Client: The target is single-stranded DNA-binding protein from Tyzzerella: MNKSIFSGRLTANPEIKYSQGVEPIAILNFALAVERKYKKEEEPNVDFVNFVAFGKIAEFISKYCTKGKKIGIIGYLKNKTWKDENNKTKTFTEFIVEEVELLDKKENTENESKGITDEETI
The starting nanobody, numbered sequentially, is: EVQLQASGGGLVQPGGSLRLSCAASGITFYGYYLSWYRQAPGKQREVVATILSADIPIYQDSVEGRFTISRDMAKNTVYLQMNSLKPEDTAVYFCNADDVFYEDLEYWGQGTQVTVSS

In silico complex, binder last:
């Protein structure tokens, strides 16, 4: 079983790229700030995790997410290994996104009633 | 059948440049780690550059800053732009496609010779 589950907030606005050609494929690299479950006074409260998304998922994140947006990610880990010039193994890990869910919002905004007429200058 | 065709090698003077190309048939490069390897006479094949599935390039220390790996999905081709070439870059260069999803699904191209000498 190779599944990874994360939730966190985007560290920057998405910058989508496209492959070249007749049918371009969207490619998005992004990072999440993932809150630690157990926080210690002298340690960082978050971990930064890098992800890659392709195609429709990449376009969705680029369209609906900005810096600070909270999202849930389901995906998998893929390792690429090298032998360096000293014959030591180096490992590069990617988290590949399969599913995304928007998690932010209605909780921080109890005013979908932002009906303009309500708050006018009265 | 999957085939990778590497080309663009040749003889060049020190400080010169070459651009290697590797075109694929039978697969698309979407969902692969794409790499260039090289093998000098009497030495083991070594990785030179890899472009990860997210278009993140990684380079061996001896070539970083001089070589650039890239890909063109429309042409189903991966490139290695080699600048500031040195005699120690002389080798046969091979392209490689390693499937992101399956561990034992890997394809190799035929080599192309790069010779750097005055």
């Amino acid at each position: 079983m190779n599944k990874s589950i994360f939730s966190g907030r985007l560290t920057a606005n998405p910058e989508i790229k496209y492959s070249q050609g007749v049918e371009p494929i969207a490619i998005l690299n992004f990072a999440l700030a993932v809150e630690r479950k157990y926080k210690k006074e002298e340690e960082p409260n978050v971990d930064f995790v890098n992800f890659v998304a392709f195609g429709k998922i990449a376009e969705f994140i680029s369209k609906y997410c900005t810096k600070g947006k909270k999202i849930g990610i389901i995906g998998y880990l893929k390792n690429k290994t090298w032998k360096d010039e000293n014959n030591k193994t180096k490992t590069f890990t990617e988290f590949i996104v399969e599913e995304v869910e928007l998690l932010d919002k209605k909780e921080n905004t109890e005013n979908e009633s932002k009906g303009i007429t309500d708050e006018e200058t009265i | 059948e999957v085939q990778l065709q590497a080309s663009g090698g040749g003889l060049v003077q020190p400080g010169g440049s070459l651009r290697l190309s590797c075109a694929a048939s039978g697969i698309t490069f979407y969902g692969y780690y794409l790499s260039w390897y090289r093998q000098a006479p009497g030495k083991q094949r070594e990785v030179v550059a890899t472009i990860l599935s997210a278009d993140i390039p990684i380079y061996q220390d001896s070539v970083e800053g001089r070589f650039t790996i890239s890909r063109d999905m429309a042409k189903n081709t991966v490139y290695l732009q080699m600048n500031s070439l040195k005699p120690e870059d002389t080798a046969v260069y091979f392209c490689n496609a390693d499937d992101v999803f399956y561990e034992d699904l890997e394809y190799w191209g035929q080599g192309t010779q790069v010779t750097v000498s005055s």

Consultant: All structures and binding effects here are predictions, not laboratory measurements.

Client: What do Tyr33→Asn in the binder's CDR1 and Leu52→Phe in CDR2 do?

Consultant: Tyr33 lies against target Lys78 and Lys80 and hydrogen-bonds to Glu94; Leu52 touches target Lys80 and Glu94. The mutant is computed to be strongly unfavorable, with no reliable binding position. Losing one ring or accommodating the other could be responsible.

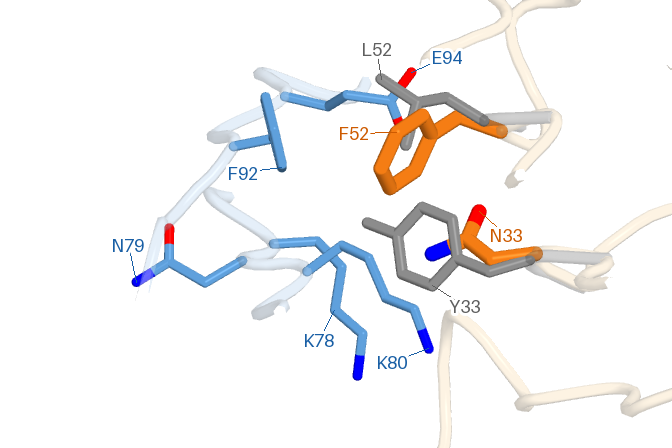
Tyr33→Asn and Leu52→Phe on the earlier pose near target Lys80 and Glu94, with old side chains gray, new ones orange and target residues blue. The close-ups each come from a single predicted structure, whose polar contacts are dashed; the text follows the consensus of the predictions, so the two can differ.

Client: And Asp98→Ser with Phe101→Asn, in CDR3?

Consultant: Asp98 forms a salt bridge with target Lys80, while Phe101 grazes target Tyr76 and Lys78. The pair is computed to be neutral, so the baseline stays. The bridge disappears, but Asn101 hydrogen-bonds to target Tyr76, perhaps compensating.

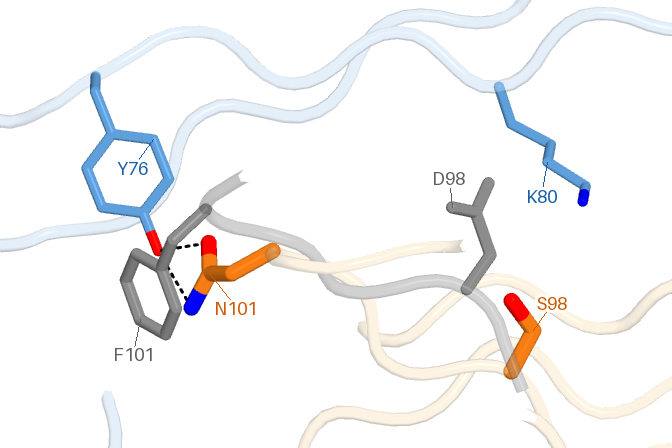
Asp98→Ser and Phe101→Asn with target Tyr76 and Lys80.

Client: What about Ala54→Leu and Ile58→Met in CDR2?

Consultant: Ala54's backbone hydrogen-bonds to target Asn29 and Glu94, and Ile58 rests on target Trp82 and Phe92. This combination is computed to be unfavorable and has no dependable pose. Leucine may crowd the backbone's approach, though methionine could also contribute.

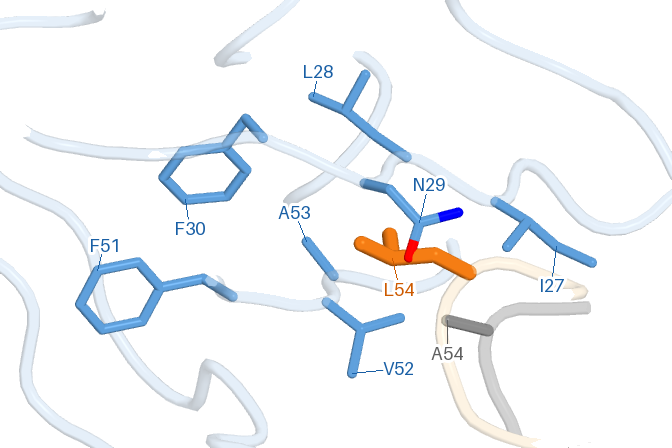
Ala54→Leu on the earlier pose near target Asn29 and Val52.

Client: Ser53→Thr alone?

Consultant: This CDR2 serine hydrogen-bonds to target Glu94 through both backbone and side chain. The edit is computed to be favorable and joins the baseline. Thr53 keeps both bonds, adds one to target Asn29 and packs against Glu94. Its extra methyl probably fills space while steadying the hydroxyl.

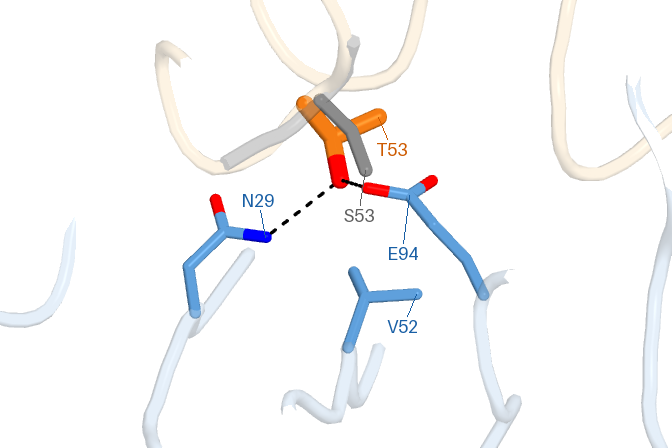
Ser53→Thr with target Asn29, Val52 and Glu94, the old binder overlaid on the new pose.

Client: How does Glu103→Lys fare?

Consultant: Glu103, in CDR3, only brushes target Lys78. Reversing its charge is computed to be neutral and is not adopted. Lys103 has no lasting contact, and binder Val100 loses its backbone bond to target Lys78. Position 103 seems peripheral.

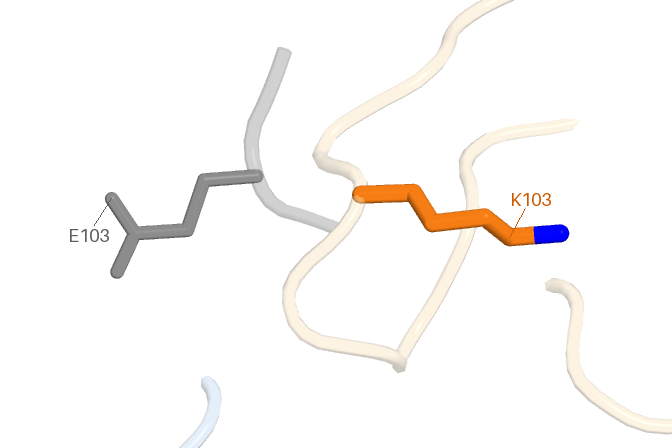
Glu103→Lys, with the old binder overlaid on the new pose and no target residue close enough to draw.

Client: Tyr33→Phe together with Val100→Leu?

Consultant: Tyr33 contacts target Lys80 and hydrogen-bonds to Glu94. Val100, in CDR3, touches target Phe54 and makes a backbone bond to Lys78 in the baseline. Together the edits are computed to be favorable, and both carry forward.

Phe33 spans target Lys78, Asn79, Lys80 and Glu94. Leu100 packs against target Lys78 and Glu94, its backbone now bonding to Tyr76, and binder Tyr37 gains a bond to target Lys80. Covering the carbon stems of these charged residues plausibly outweighs the lost hydroxyl, though neither edit is isolated.

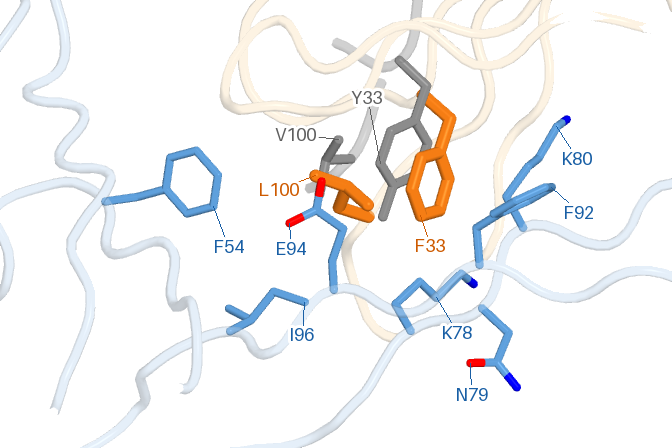
Tyr33→Phe and Val100→Leu with target Lys78, Lys80 and Glu94.

Client: What happens with Tyr30→Arg and Asp55→Asn?

Consultant: Tyr30, in CDR1, covers target Ser19, Ile25, Ile27 and Phe54; Asp55, in CDR2, skims target Lys17. The result is computed to be strongly unfavorable, leaving the placement uncertain. Arginine probably suits that greasy patch poorly, and removing a negative charge near lysine may also cost something.

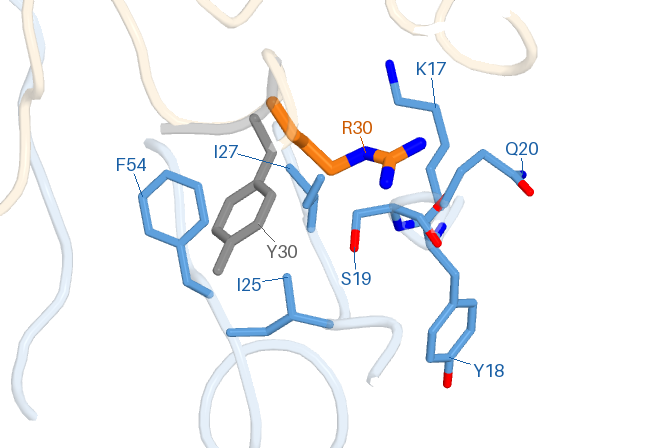
Tyr30→Arg on the earlier pose near target Ile25, Ile27 and Phe54.

Client: And Leu52→Arg?

Consultant: Leu52 now makes only glancing contact with target Phe92 and Glu94. Its replacement is computed to be highly unfavorable, with no trustworthy pose. Despite the nearby target glutamate, a long, charged side chain apparently fits badly.

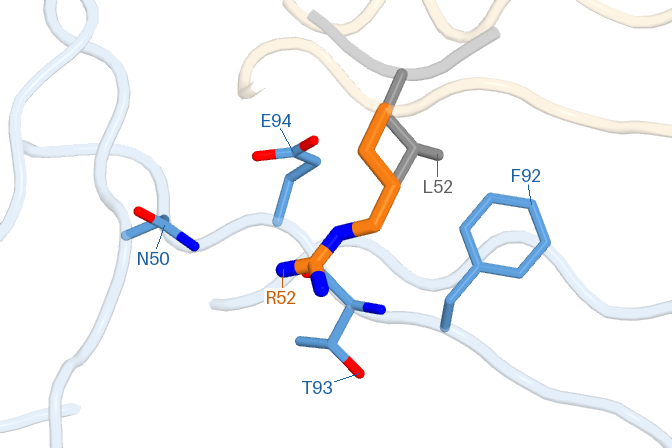
Leu52→Arg with target Asn50, Phe92 and Glu94.

Client: What of Phe33→Arg with Tyr102→Trp?

Consultant: Phe33 lies across target Lys78, Asn79, Lys80 and Glu94, while Tyr102 in CDR3 has no stable contact. This mutant is computed to be strongly unfavorable. Arg33 forms a salt bridge with target Glu94 and bonds to the backbone of Lys78 and Asn79, but binder Thr50 loses target Trp82. Trp102 makes no steady contact. The new polar bonds may not repay losing the ring and placing a positive charge between lysines.

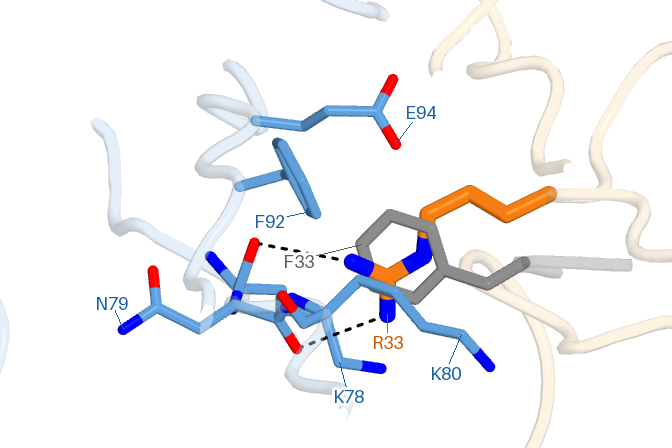
Phe33→Arg with target Lys78, Lys80 and Glu94.

Client: Leu52→Trp plus Ile58→Leu?

Consultant: Leu52 sits lightly beside target Phe92 and Glu94, and Ile58 leans on target Trp82 and Phe92. The pair is computed to be very unfavorable, without a credible pose. Phenylalanine, arginine and tryptophan at 52 all accompany large setbacks, suggesting limited room, although Leu58 may share the blame.

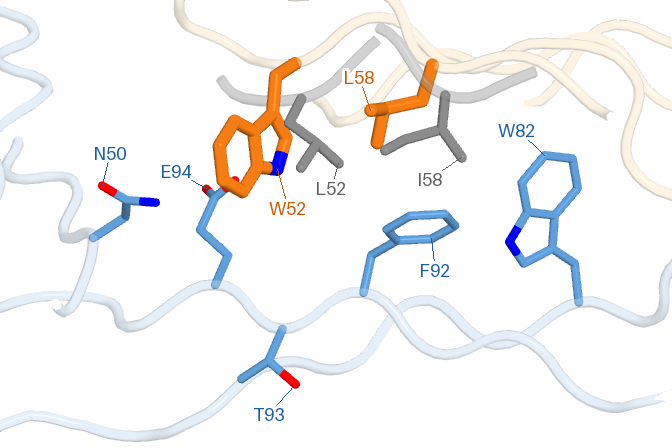
Leu52→Trp and Ile58→Leu with target Trp82, Phe92 and Glu94.

Client: How about Pro57→Thr?

Consultant: Pro57, in CDR2, has no persistent target contact. Changing it is computed to be strongly unfavorable. Thr57 has none either, and binder Phe33 merely loses target Asn79. The contacts don't explain the size of this effect; proline may hold the loop's shape.

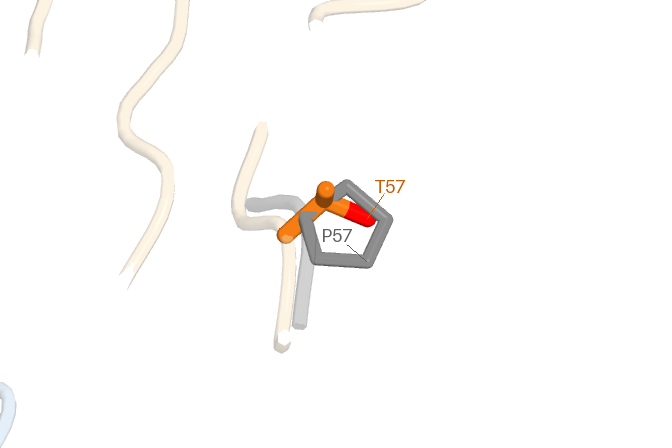
Pro57→Thr, with no target residue close enough to draw.

Client: And Tyr30→Asn with Thr53→Ile?

Consultant: Tyr30 covers the patch around target Ile25, Ile27 and Phe54, and Thr53 hydrogen-bonds to target Asn29 and Glu94. These edits are computed to be unfavorable. Asn30 reaches only target Ile27. Ile53 packs against target Val52 and Glu94 and retains the backbone bond, but has no hydroxyl for the others. Either loss could matter.

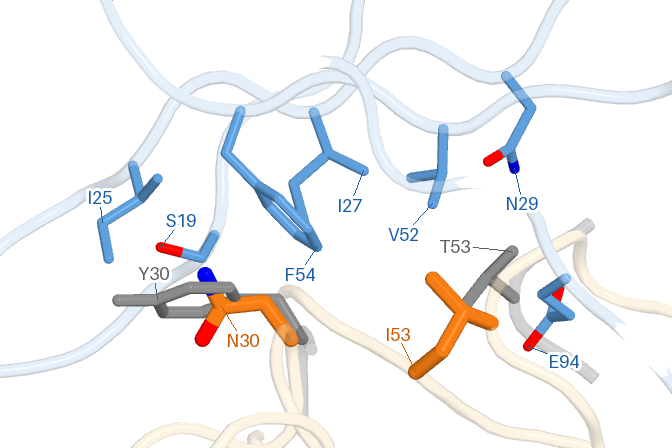
Tyr30→Asn and Thr53→Ile with target Ile27, Asn29 and Glu94.

Client: What do Gly31→Ala and Phe101→Leu do?

Consultant: Gly31, in CDR1, scarcely reaches target Phe54, which Phe101 packs against in the baseline. The mutant is computed to be favorable and becomes the new baseline. Ala31 and Leu101 both pack against target Phe54. The added methyl and slimmer leucine may fit that ring better, but their contributions can't be separated.

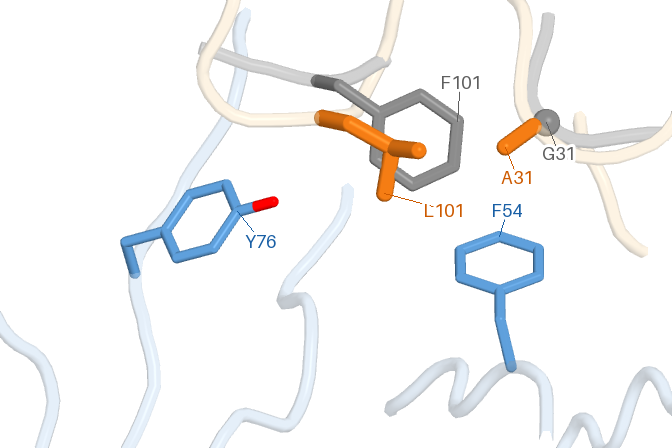
Gly31→Ala and Phe101→Leu with target Phe54 and Tyr76.

Client: Tyr30→His and Asp104→Glu?

Consultant: Tyr30 rests on target Ile25, Ile27 and Phe54; Asp104, in CDR3, grazes target Lys78. The change is computed to be unfavorable. His30 keeps those partners and adds target Ser19, while Glu104 holds no contact. A smaller, more polar ring may cover hydrophobic surface less well, though the contacts alone don't show why.

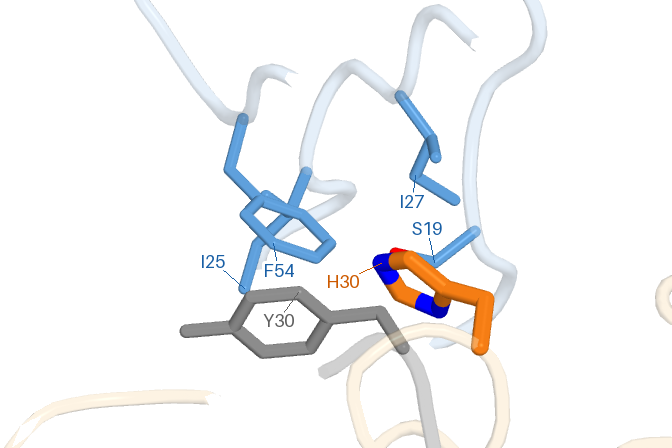
Tyr30→His with target Ser19, Ile25, Ile27 and Phe54.

Client: What about Phe33→Asp with Tyr102→Leu?

Consultant: Phe33 spans target Lys78, Asn79, Lys80 and Glu94, and Tyr102 just brushes target Lys78. This pairing is computed to be unfavorable. Leu102 gains target Tyr76, but Asp33 gives up the ring's packing and sits near the like-charged target Glu94. Binder Thr53 also loses its side-chain hydrogen bonds. Repulsion and lost packing are likely causes.

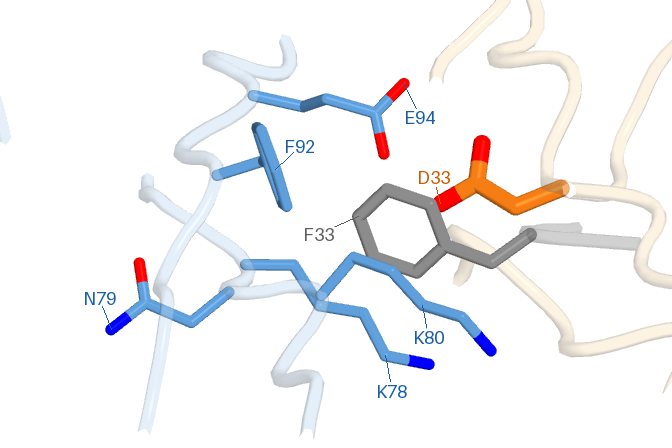
Phe33→Asp with target Lys78, Lys80 and Glu94.

Client: Ala54→His with Asp99→Tyr?

Consultant: Ala54 nestles against target Asn29, and Asp99 in CDR3 hardly reaches target Lys78. The outcome is computed to be strongly unfavorable. His54 touches target Asn29, Phe30 and Asn50 and bonds to Phe51's backbone, while Tyr99 remains marginal. Extra contacts needn't mean a better fit: as with leucine, bulk at 54 may strain the loop, though losing Asp99's charge could also matter.

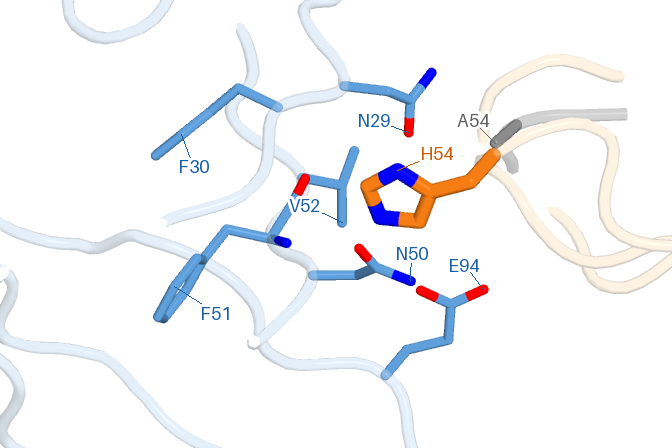
Ala54→His with target Asn29, Phe30, Asn50 and Phe51.

Client: And Thr53→Asn with Leu100→Glu?

Consultant: Thr53 bonds to target Asn29 and Glu94 and touches Val52. Leu100 packs against target Lys78, Glu94 and Ile96, with a backbone bond to Tyr76. The combination is computed to be highly unfavorable. Asn53 bonds to target Asn29 and Glu94 only through its backbone, and Glu100 loses target Ile96 and brings negative charge near Glu94. Both probably disturb the arrangement around that glutamate.

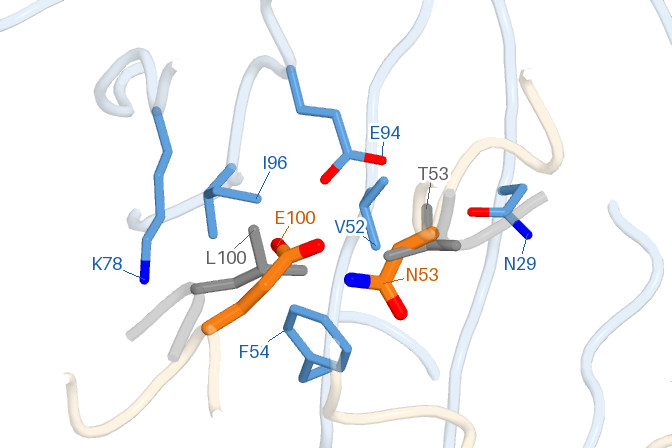
Thr53→Asn and Leu100→Glu with target Asn29, Lys78, Glu94 and Ile96.

Client: Which design comes out best?

Consultant: The baseline carrying Gly31→Ala, Tyr33→Phe, Ser53→Thr, Val100→Leu and Phe101→Leu. It is computed to be far more favorable than the start, with moderate confidence in its interface. Its sequence is: EVQLQASGGGLVQPGGSLRLSCAASGITFYAYFLSWYRQAPGKQREVVATILTADIPIYQDSVEGRFTISRDMAKNTVYLQMNSLKPEDTAVYFCNADDLLYEDLEYWGQGTQVTVSS

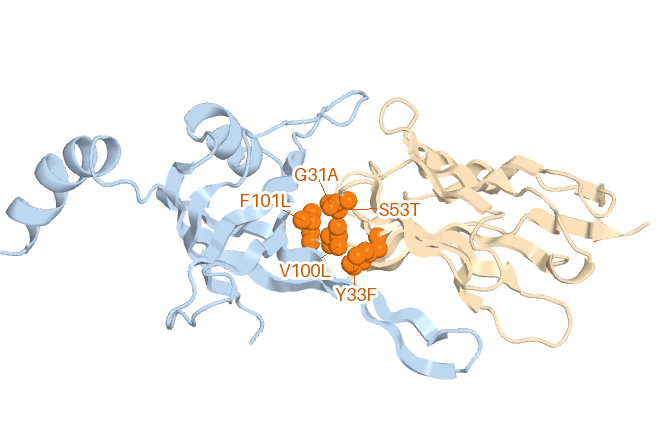
The final complex, with the target pale blue, the binder pale orange and the changed side chains as orange spheres.

Client: What does this target want from a binder?

Consultant: The predictions favor nonpolar packing around a few well-placed polar bonds. Near target Glu94, they favor binder Thr53 for its hydroxyl and methyl, with Phe33 and Leu100 covering that glutamate and the neighboring lysine stems. The target's Ile25, Ile27 and Phe54 patch suits binder Tyr30, with Ala31 and Leu101 against Phe54. Binder Val47, Thr50, Ile58 and Gln60 hold target Trp82, while binder Tyr37, Asn96 and Asp98 meet target Lys80, though that salt bridge appears replaceable.

They also favor keeping binder Leu52, Ala54 and Pro57, and avoiding bulk at 52 and 54, smaller polar or charged replacements at 30, either charge at 33 and an acid at 100. The evidence for Thr53, Pro57 and excluding Arg52 comes from single edits; the other preferences are inferred from pairs and modelled contacts.